The target is a Burkholderiales protein containing a peptidase M1 alanyl aminopeptidase C-terminal domain.

Target sequence: MAVAIEHPAFKMNNPNRVRSVIHAFCLNNPASFHQADGSGYAFCAESVLALDPINPQVAARLARGLDRWRHFAQPYQGHMLSALKQVAACETLSADVKEVVSKALAS

Starting minibinder: SYEDYILELIYYFLLLYTSDDEKLYEELKEKIIKLFKNIPRKLARILLKRYERFFDNISGNKIKKRIFKEILEEMKKILEEN

Here is the predicted structure of the unmutated complex.
């Protein structure tokens, strides 16, 4: 699904709106998030790691997009697992994100 | 705050990643590069390292792949010059 961009999208100065769009990517844009090559999951993992030192609560919310990885068929399951492991490998991971990722991996 | 800059940068990456409107790709590239110049150098290096593999492996049409590669190259140039 194409994200329609108009000039108002370039005036996105409201941090709550930006957070909502990021969360919608993981929750409400399943075609872009659930790609067979795993690129949507990789984007999610990189975004979690980028946000974690700045706002662990937002990063943790984003990481929850990977929670249900065991419910997906291959190749999606394997790519989601790889994304979770990528996040979990960070030595400086916040307690908020670590809790989310640890629970997802243990499920 | 730097949180706002990082969220806006991720939002532009998301728009570029999901958009089929190729007319916006060059404009999004320019906005990403401009925003990247306003981020502290230590944070910018972290972002480059985190997204480098994603940019190199992104799926999509040929134009989208080229734009992401150009963004990566410009981000590297910015950090080398500073």
């Amino acid at each position: 699904m194409a994200v329609a961009i108009e000039h108002p999208a370039f005036k996105m100065n409201n941090p709550n709106r930006v957070r909502s769009v990021i969360h919608a990517f993981c929750l409400n844009n399943p075609a872009s998030f659930h790609q067979a090559d795993g690129s949507g999951y990789a984007f999610c993992a990189e975004s979690v790691l980028a946000l974690d030192p700045i706002n662990p609560q937002v990063a943790a919310r984003l990481a929850r997009g990977l929670d249900r990885w065991r419910h997906f068929a291959q190749p999606y399951q394997g790519h989601m697992l790889s994304a979770l492991k990528q996040v979990a490998a960070c030595e400086t991971l916040s307690a908020d994100v670590k809790e989310v990722v640890s629970k997802a991996l243990a499920s | 705050s730097y949180e706002d800059y990082i969220l806006e940068l991720i939002y532009y990456f998301l728009l570029l990643y999901t958009s089929d409107d190729e007319k916006l790709y060059e404009e999004l590239k320019e906005k990403i590069i401009k925003l990247f110049k306003n981020i502290p150098r230590k944070l910018a290096r972290i972002l480059l390292k985190r997204y480098e593999r994603f940019f190199d492996n992104i799926s999509g049409n040929k134009i989208k792949k080229r734009i992401f590669k150009e963004i990566l190259e410009e981000m590297k140039k910015i950090l080398e010059e500073n």

All structures and outcomes here are computed, and none has been tested experimentally.

## Step 1: Asp20 to Ala

The binder's Asp20 sits in a loop and makes no lasting target contact. The binder with Ala20 is predicted to roughly match the baseline, our best design so far, which stays unchanged. Alanine makes no lasting contact either, although the binder shifts position.

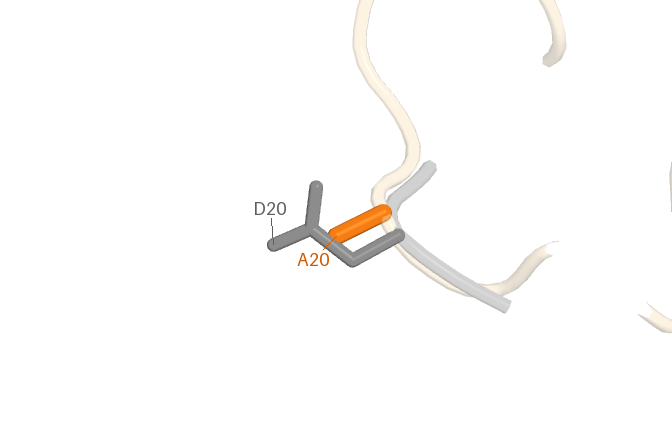
Asp20 to Ala, old binder overlaid on the new pose, with the old side chain gray, the new orange, and no target residue (blue in other close-ups) near enough to draw. In every panel, a dashed line is a polar contact in that particular model; the discussion ignores those that don't recur across predictions.

## Step 2: Tyr17 to Glu, Arg50 to His

Tyr17, in the binder's helix 1, hydrogen-bonds to target Gln35, Ser39 and the backbone of Ser32 and Gly40. Arg50, in helix 3, lies against target Leu49 and Ala50, bonding to the Leu49 backbone. In predicted binding, the pair is a setback and is dropped. No reliable pose emerges. Burying glutamate's charge may be costly, but neither mutation is isolated.

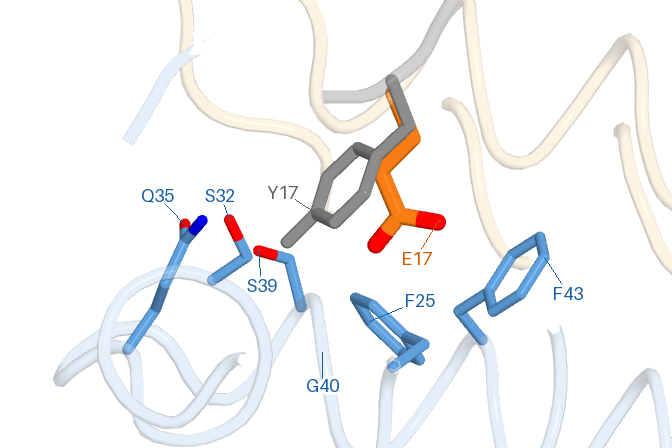
Tyr17 to Glu, overlaid on the earlier pose, near target Ser32, Gln35, Ser39 and Gly40.

## Step 3: Leu7 to Ala, Leu47 to Phe

Binder Leu7 (helix 1) touches target Leu51, and binder Leu47 (helix 3) touches target Ala50. With both mutations in place, the binder is predicted to underperform the baseline, which stands. Its placement is uncertain; alanine may leave a gap, or phenylalanine may crowd the interface.

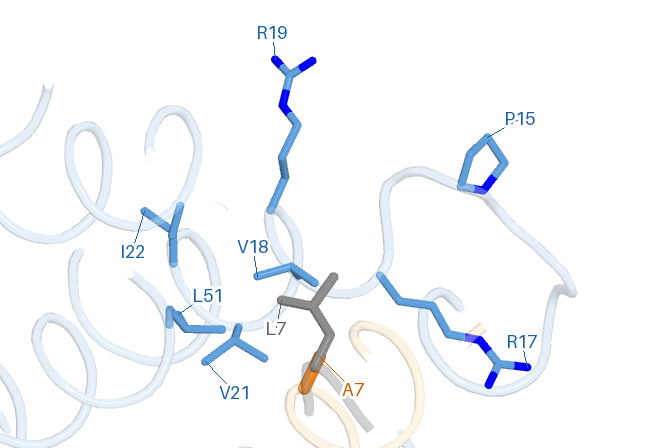
Leu7 to Ala, near target Val18, Val21, Ile22 and Leu51.

## Step 4: Tyr17 to Thr

Besides its hydrogen bonds, binder Tyr17 rests against target Ser39 and Gly40. The predicted effect of threonine on binding is favorable, and this becomes the baseline. Thr17 touches only target Ser39. The binder shifts, bringing its Leu7 onto target Val58 and letting its Thr18 hydrogen-bond to the target's Ser32 backbone. The new seating may outweigh the lost bonds.

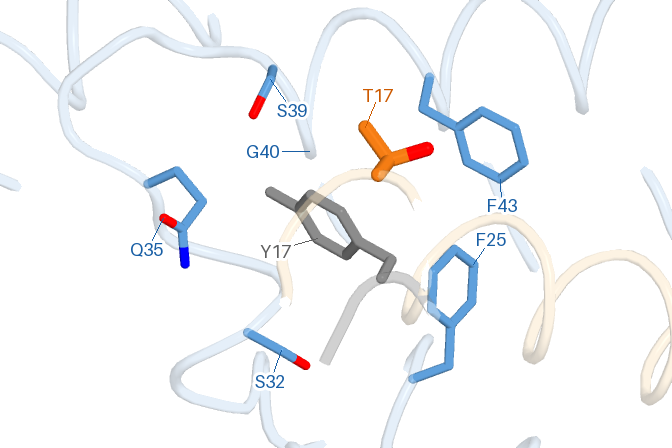
Tyr17 to Thr, near target Gln35, Ser39, Gly40 and Phe43.

## Step 5: Leu15 to Ile, Thr18 to Ala

In helix 1, binder Leu15 touches target Ile5, while Thr18 contacts target Ser32 and Gln35. The mutated binder is predicted to bind about as well as the baseline, which is retained. Ile15 only grazes target Phe10 and Ser32. Ala18 keeps threonine's packing without its hydrogen bond, suggesting that bond is dispensable.

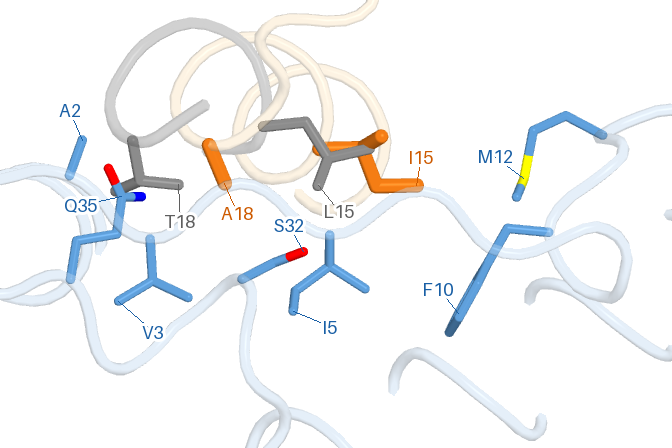
Thr18 to Ala and Leu15 to Ile, near target Ile5, Phe10, Ser32 and Gln35.

## Step 6: Thr18 to Ile, Lys34 to Trp

Binder Thr18 nestles against target Ser32 and Gln35; Lys34, in helix 2, has no regular target partner. For predicted binding, these mutations are a loss and are discarded. The model cannot place the binder confidently. Isoleucine may be too bulky for this polar spot, though tryptophan could also be responsible.

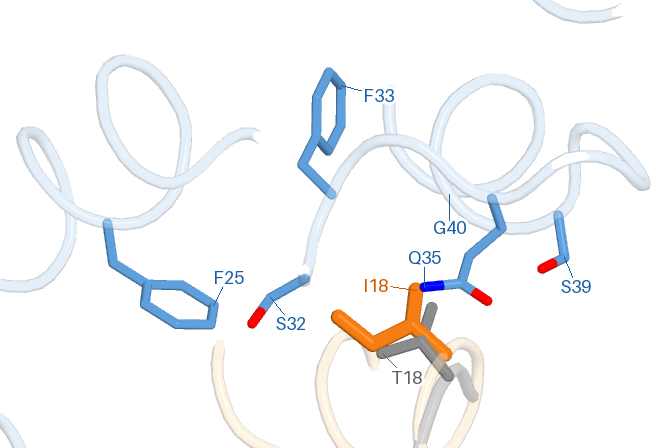
Thr18 to Ile, near target Phe25, Ser32 and Gln35.

## Step 7: Leu14 to Phe, Phe54 to Val

Binder Leu14 (helix 1) meets target Phe25 and Phe43, and binder Phe54 (helix 3) covers target Ala42, Phe43 and Glu46. With these mutations, the binder is expected to trail the baseline, which stays. No dependable pose forms, perhaps because both reshape the packing around target Phe43.

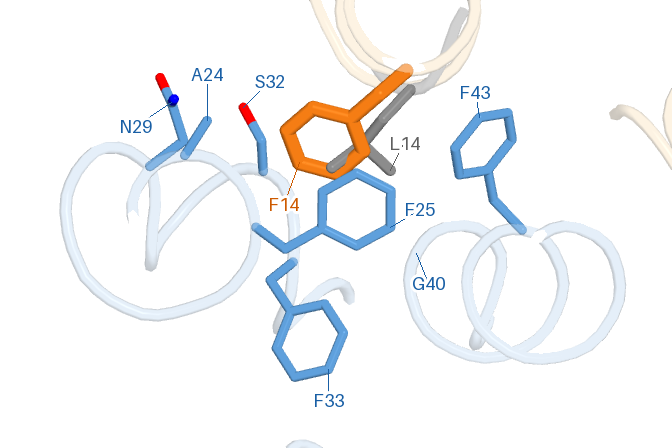
Leu14 to Phe, near target Phe25, Ser32 and Phe43.

## Step 8: Leu7 to Ile, Tyr51 to Phe

Binder Leu7 touches target Val58. Binder Tyr51, in helix 3, leans on target Phe43 and hydrogen-bonds to target Ser47. The predicted effect on binding is strongly detrimental, so neither mutation is kept. The pose is unresolved. Phenylalanine lacks the bonding hydroxyl and isoleucine branches closer to the backbone; either could matter.

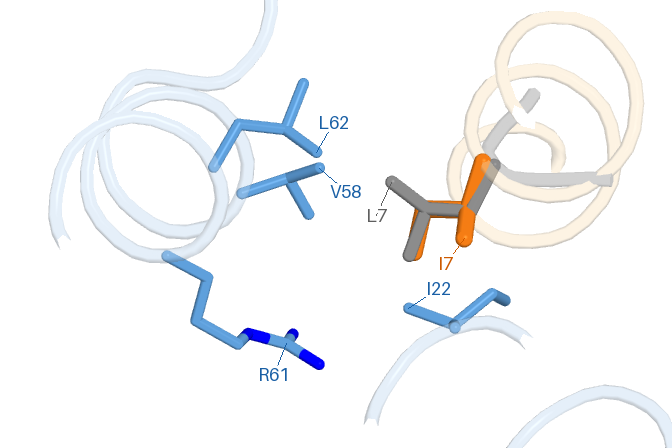
Leu7 to Ile, overlaid on the earlier pose, near target Ile22 and Val58.

## Step 9: Phe54 to Leu

Binder Phe54 spans target Ala42, Phe43 and Glu46. The binder with Leu54 is predicted to fall far below the baseline and is set aside. It has no trustworthy pose. Leucine is still hydrophobic, so this lone mutation suggests that the ring's size and flat shape matter.

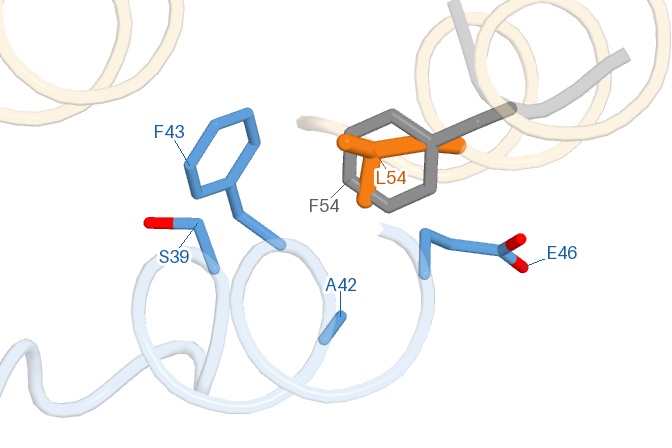
Phe54 to Leu, near target Ala42, Phe43 and Glu46.

## Step 10: Thr18 to Asp, Leu35 to Trp

Binder Thr18 hydrogen-bonds to the target's Ser32 backbone, while Leu35, in helix 2, makes no consistent target contact. In predicted binding, the pair is a large step backward and is dropped. Placement is again uncertain. Aspartate may bury a charge, or tryptophan may disturb the binder's own fold.

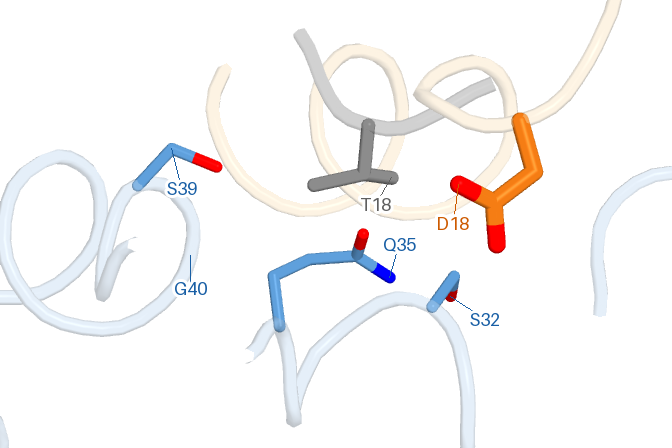
Thr18 to Asp, overlaid on the earlier pose, near target Ser32 and Gln35.

## Step 11: Leu28 to Ile

Binder Leu28, in helix 2, touches target Ile5. With Ile28, the binder is predicted to underperform the baseline, which remains. Ile28 has no stable target contact, the pose moves, and binder Ile10 leaves target Phe43. Leucine's shape probably reaches the target's N-terminal segment better.

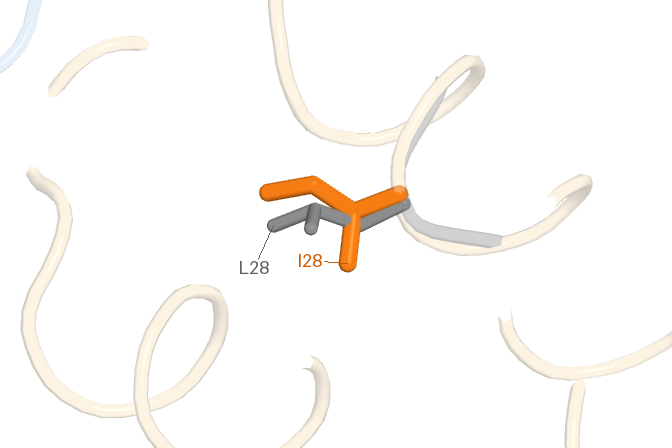
Leu28 to Ile, old binder overlaid on the new pose, with no target residue near enough to draw.

## Step 12: Leu43 to Tyr, Arg50 to His

In helix 3, binder Leu43 touches target Ile54, and Arg50 forms a salt bridge with target Glu46 while contacting target Leu49 and Ala50. The predicted effect on binding is strongly favorable, and both mutations enter the baseline.

Tyr43 stays on target Ile54. His50 hydrogen-bonds to and lies against target Glu46, keeping arginine's other neighbors. Binder Asp4 also gains a salt bridge with target Arg17. The rings may fit this surface more snugly, but credit cannot be divided. His50 also appeared in step 2, so it is no guarantee of improvement.

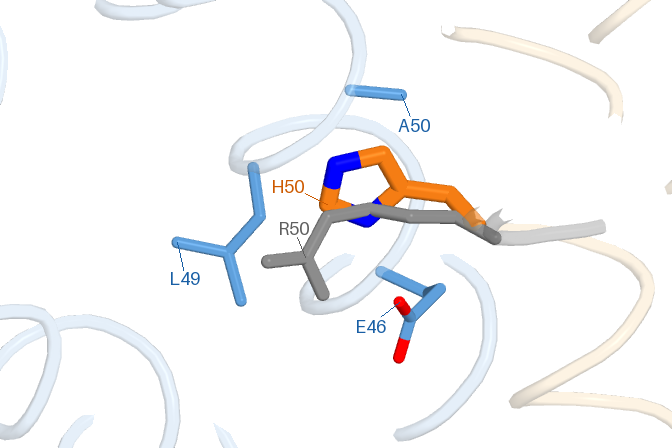
Arg50 to His, near target Glu46, Leu49 and Ala50.

## Step 13: Thr18 to Tyr, Tyr43 to Met

Binder Thr18 contacts target Ser32 and Gln35, and binder Tyr43 contacts target Ile54. The mutated binder is predicted to bind far less well than the baseline, which is kept. Met43 still touches target Ile54. Tyr18 reaches target Phe25, Ser32, Phe33 and the Gly40 backbone, but the binder's Asp4 salt bridge and Leu7 contact with target Val58 disappear. A bulky residue may gain locally while unseating the helix, although Met43 could contribute.

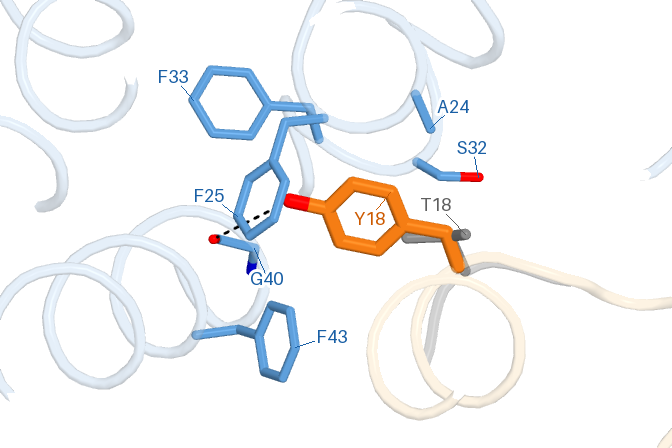
Thr18 to Tyr, old binder overlaid on the new pose, near target Phe25, Ser32, Phe33 and Gly40.

## Step 14: Leu15 to Gln, Thr17 to Tyr

Binder Leu15 touches target Ile5, and binder Thr17 touches target Ser39. In predicted binding, the pair is an improvement and becomes the baseline. Gln15 hydrogen-bonds to the target's Ile5 backbone, plausibly a good use of an amide beside a loop. Tyr17 returns, now lying on target Ser39 and Phe43 without its original hydrogen bonds. Given step 4, tyrosine's value may depend on its surroundings, or Gln15 may supply the gain.

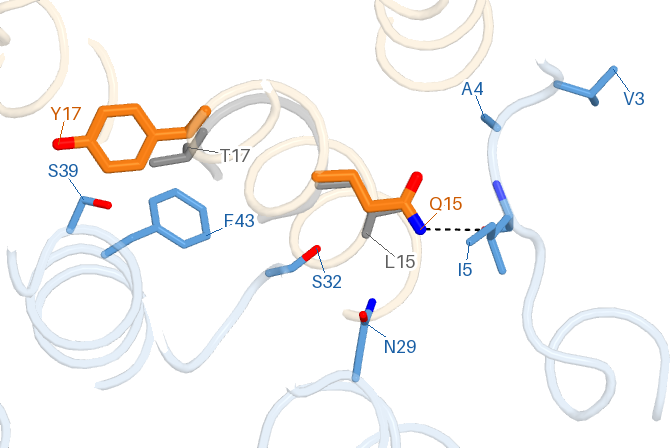
Leu15 to Gln and Thr17 to Tyr, near target Ile5, Ser39 and Phe43.

## Step 15: Glu3 to Ser, Ile6 to Ala

Early in helix 1, binder Glu3 hydrogen-bonds to target Asn55, and Ile6 rests on target Leu51 and Ile54. With both shortened, the binder is predicted to do much worse than the baseline, which stands. Ser3 loses the bond, and Ala6 only brushes its partners. The binder shifts, and its Ile10 leaves target Phe43 and Ser47. Binder Tyr17 regains hydrogen bonds, which apparently cannot compensate.

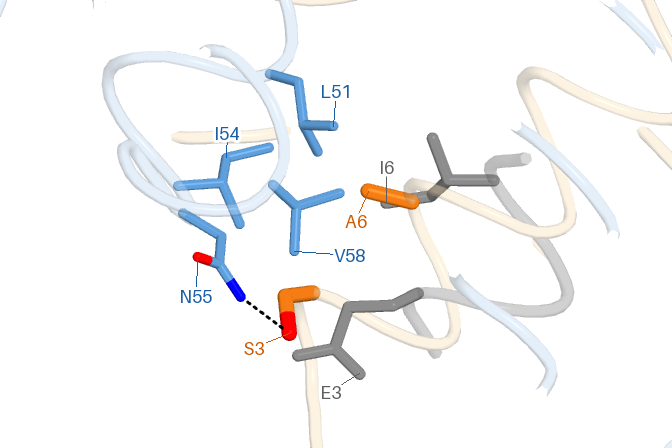
Glu3 to Ser and Ile6 to Ala, near target Leu51, Ile54 and Asn55.

## Step 16: Glu3 to Ser, Phe54 to Leu

Binder Glu3 bonds to target Asn55, and binder Phe54 covers target Ala42, Phe43 and Glu46. The predicted effect on binding is strongly unfavorable, and the baseline is unchanged. Ser3 keeps the hydrogen bond this time. Leu54 loses target Ala42, and binder Phe55 leaves target Phe43. Step 9 makes leucine the likelier cause, though serine may contribute.

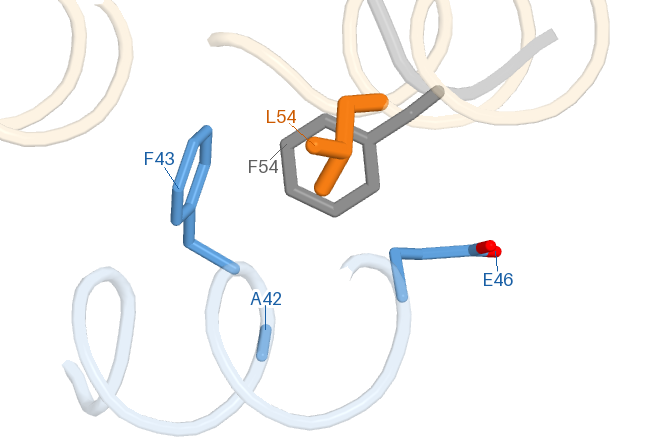
Phe54 to Leu, beside target Ala42, Phe43 and Glu46.

## The resulting design

The best design comes from step 14 and is predicted to bind far better than the start, with a confidently modelled interface. Its net mutations are Leu15 to Gln, Leu43 to Tyr and Arg50 to His.

Final sequence: SYEDYILELIYYFLQLYTSDDEKLYEELKEKIIKLFKNIPRKYARILLKHYERFFDNISGNKIKKRIFKEILEEMKKILEEN

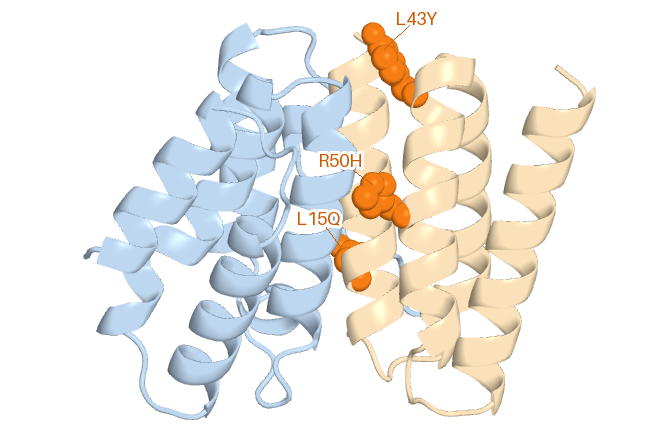
The final complex, with the target pale blue, the binder pale orange and side chains differing from the start as orange spheres.

## What this target wants

The predictions favor hydrophobic packing around target Phe25 and Phe43, supplied by binder Ile10, Tyr11, Phe13, Leu14, Tyr51, Phe54 and Phe55. The ring at binder position 54 has the clearest support. Binder Ile6, Leu7 and Leu47 extend this packing toward target Leu51, Ile54 and Val58, while binder Leu28 reaches the target's N-terminal segment.

At the edges, the predictions favor binder Tyr43 with His50, covering target Ile54 and Glu46, and binder Gln15 with Tyr17, meeting the target's Ile5 backbone and Phe43. Each gain is shown only for the pair. Binder position 18 appears to suit a small, uncharged residue.

In the binder, they disfavor leucine at 54 and isoleucine at 28. Less certainly, because the mutations came in pairs, they advise against bulk at 18, negative charge at 17 or 18, trimming 3, 6 or 7, and removing the Tyr51 hydroxyl.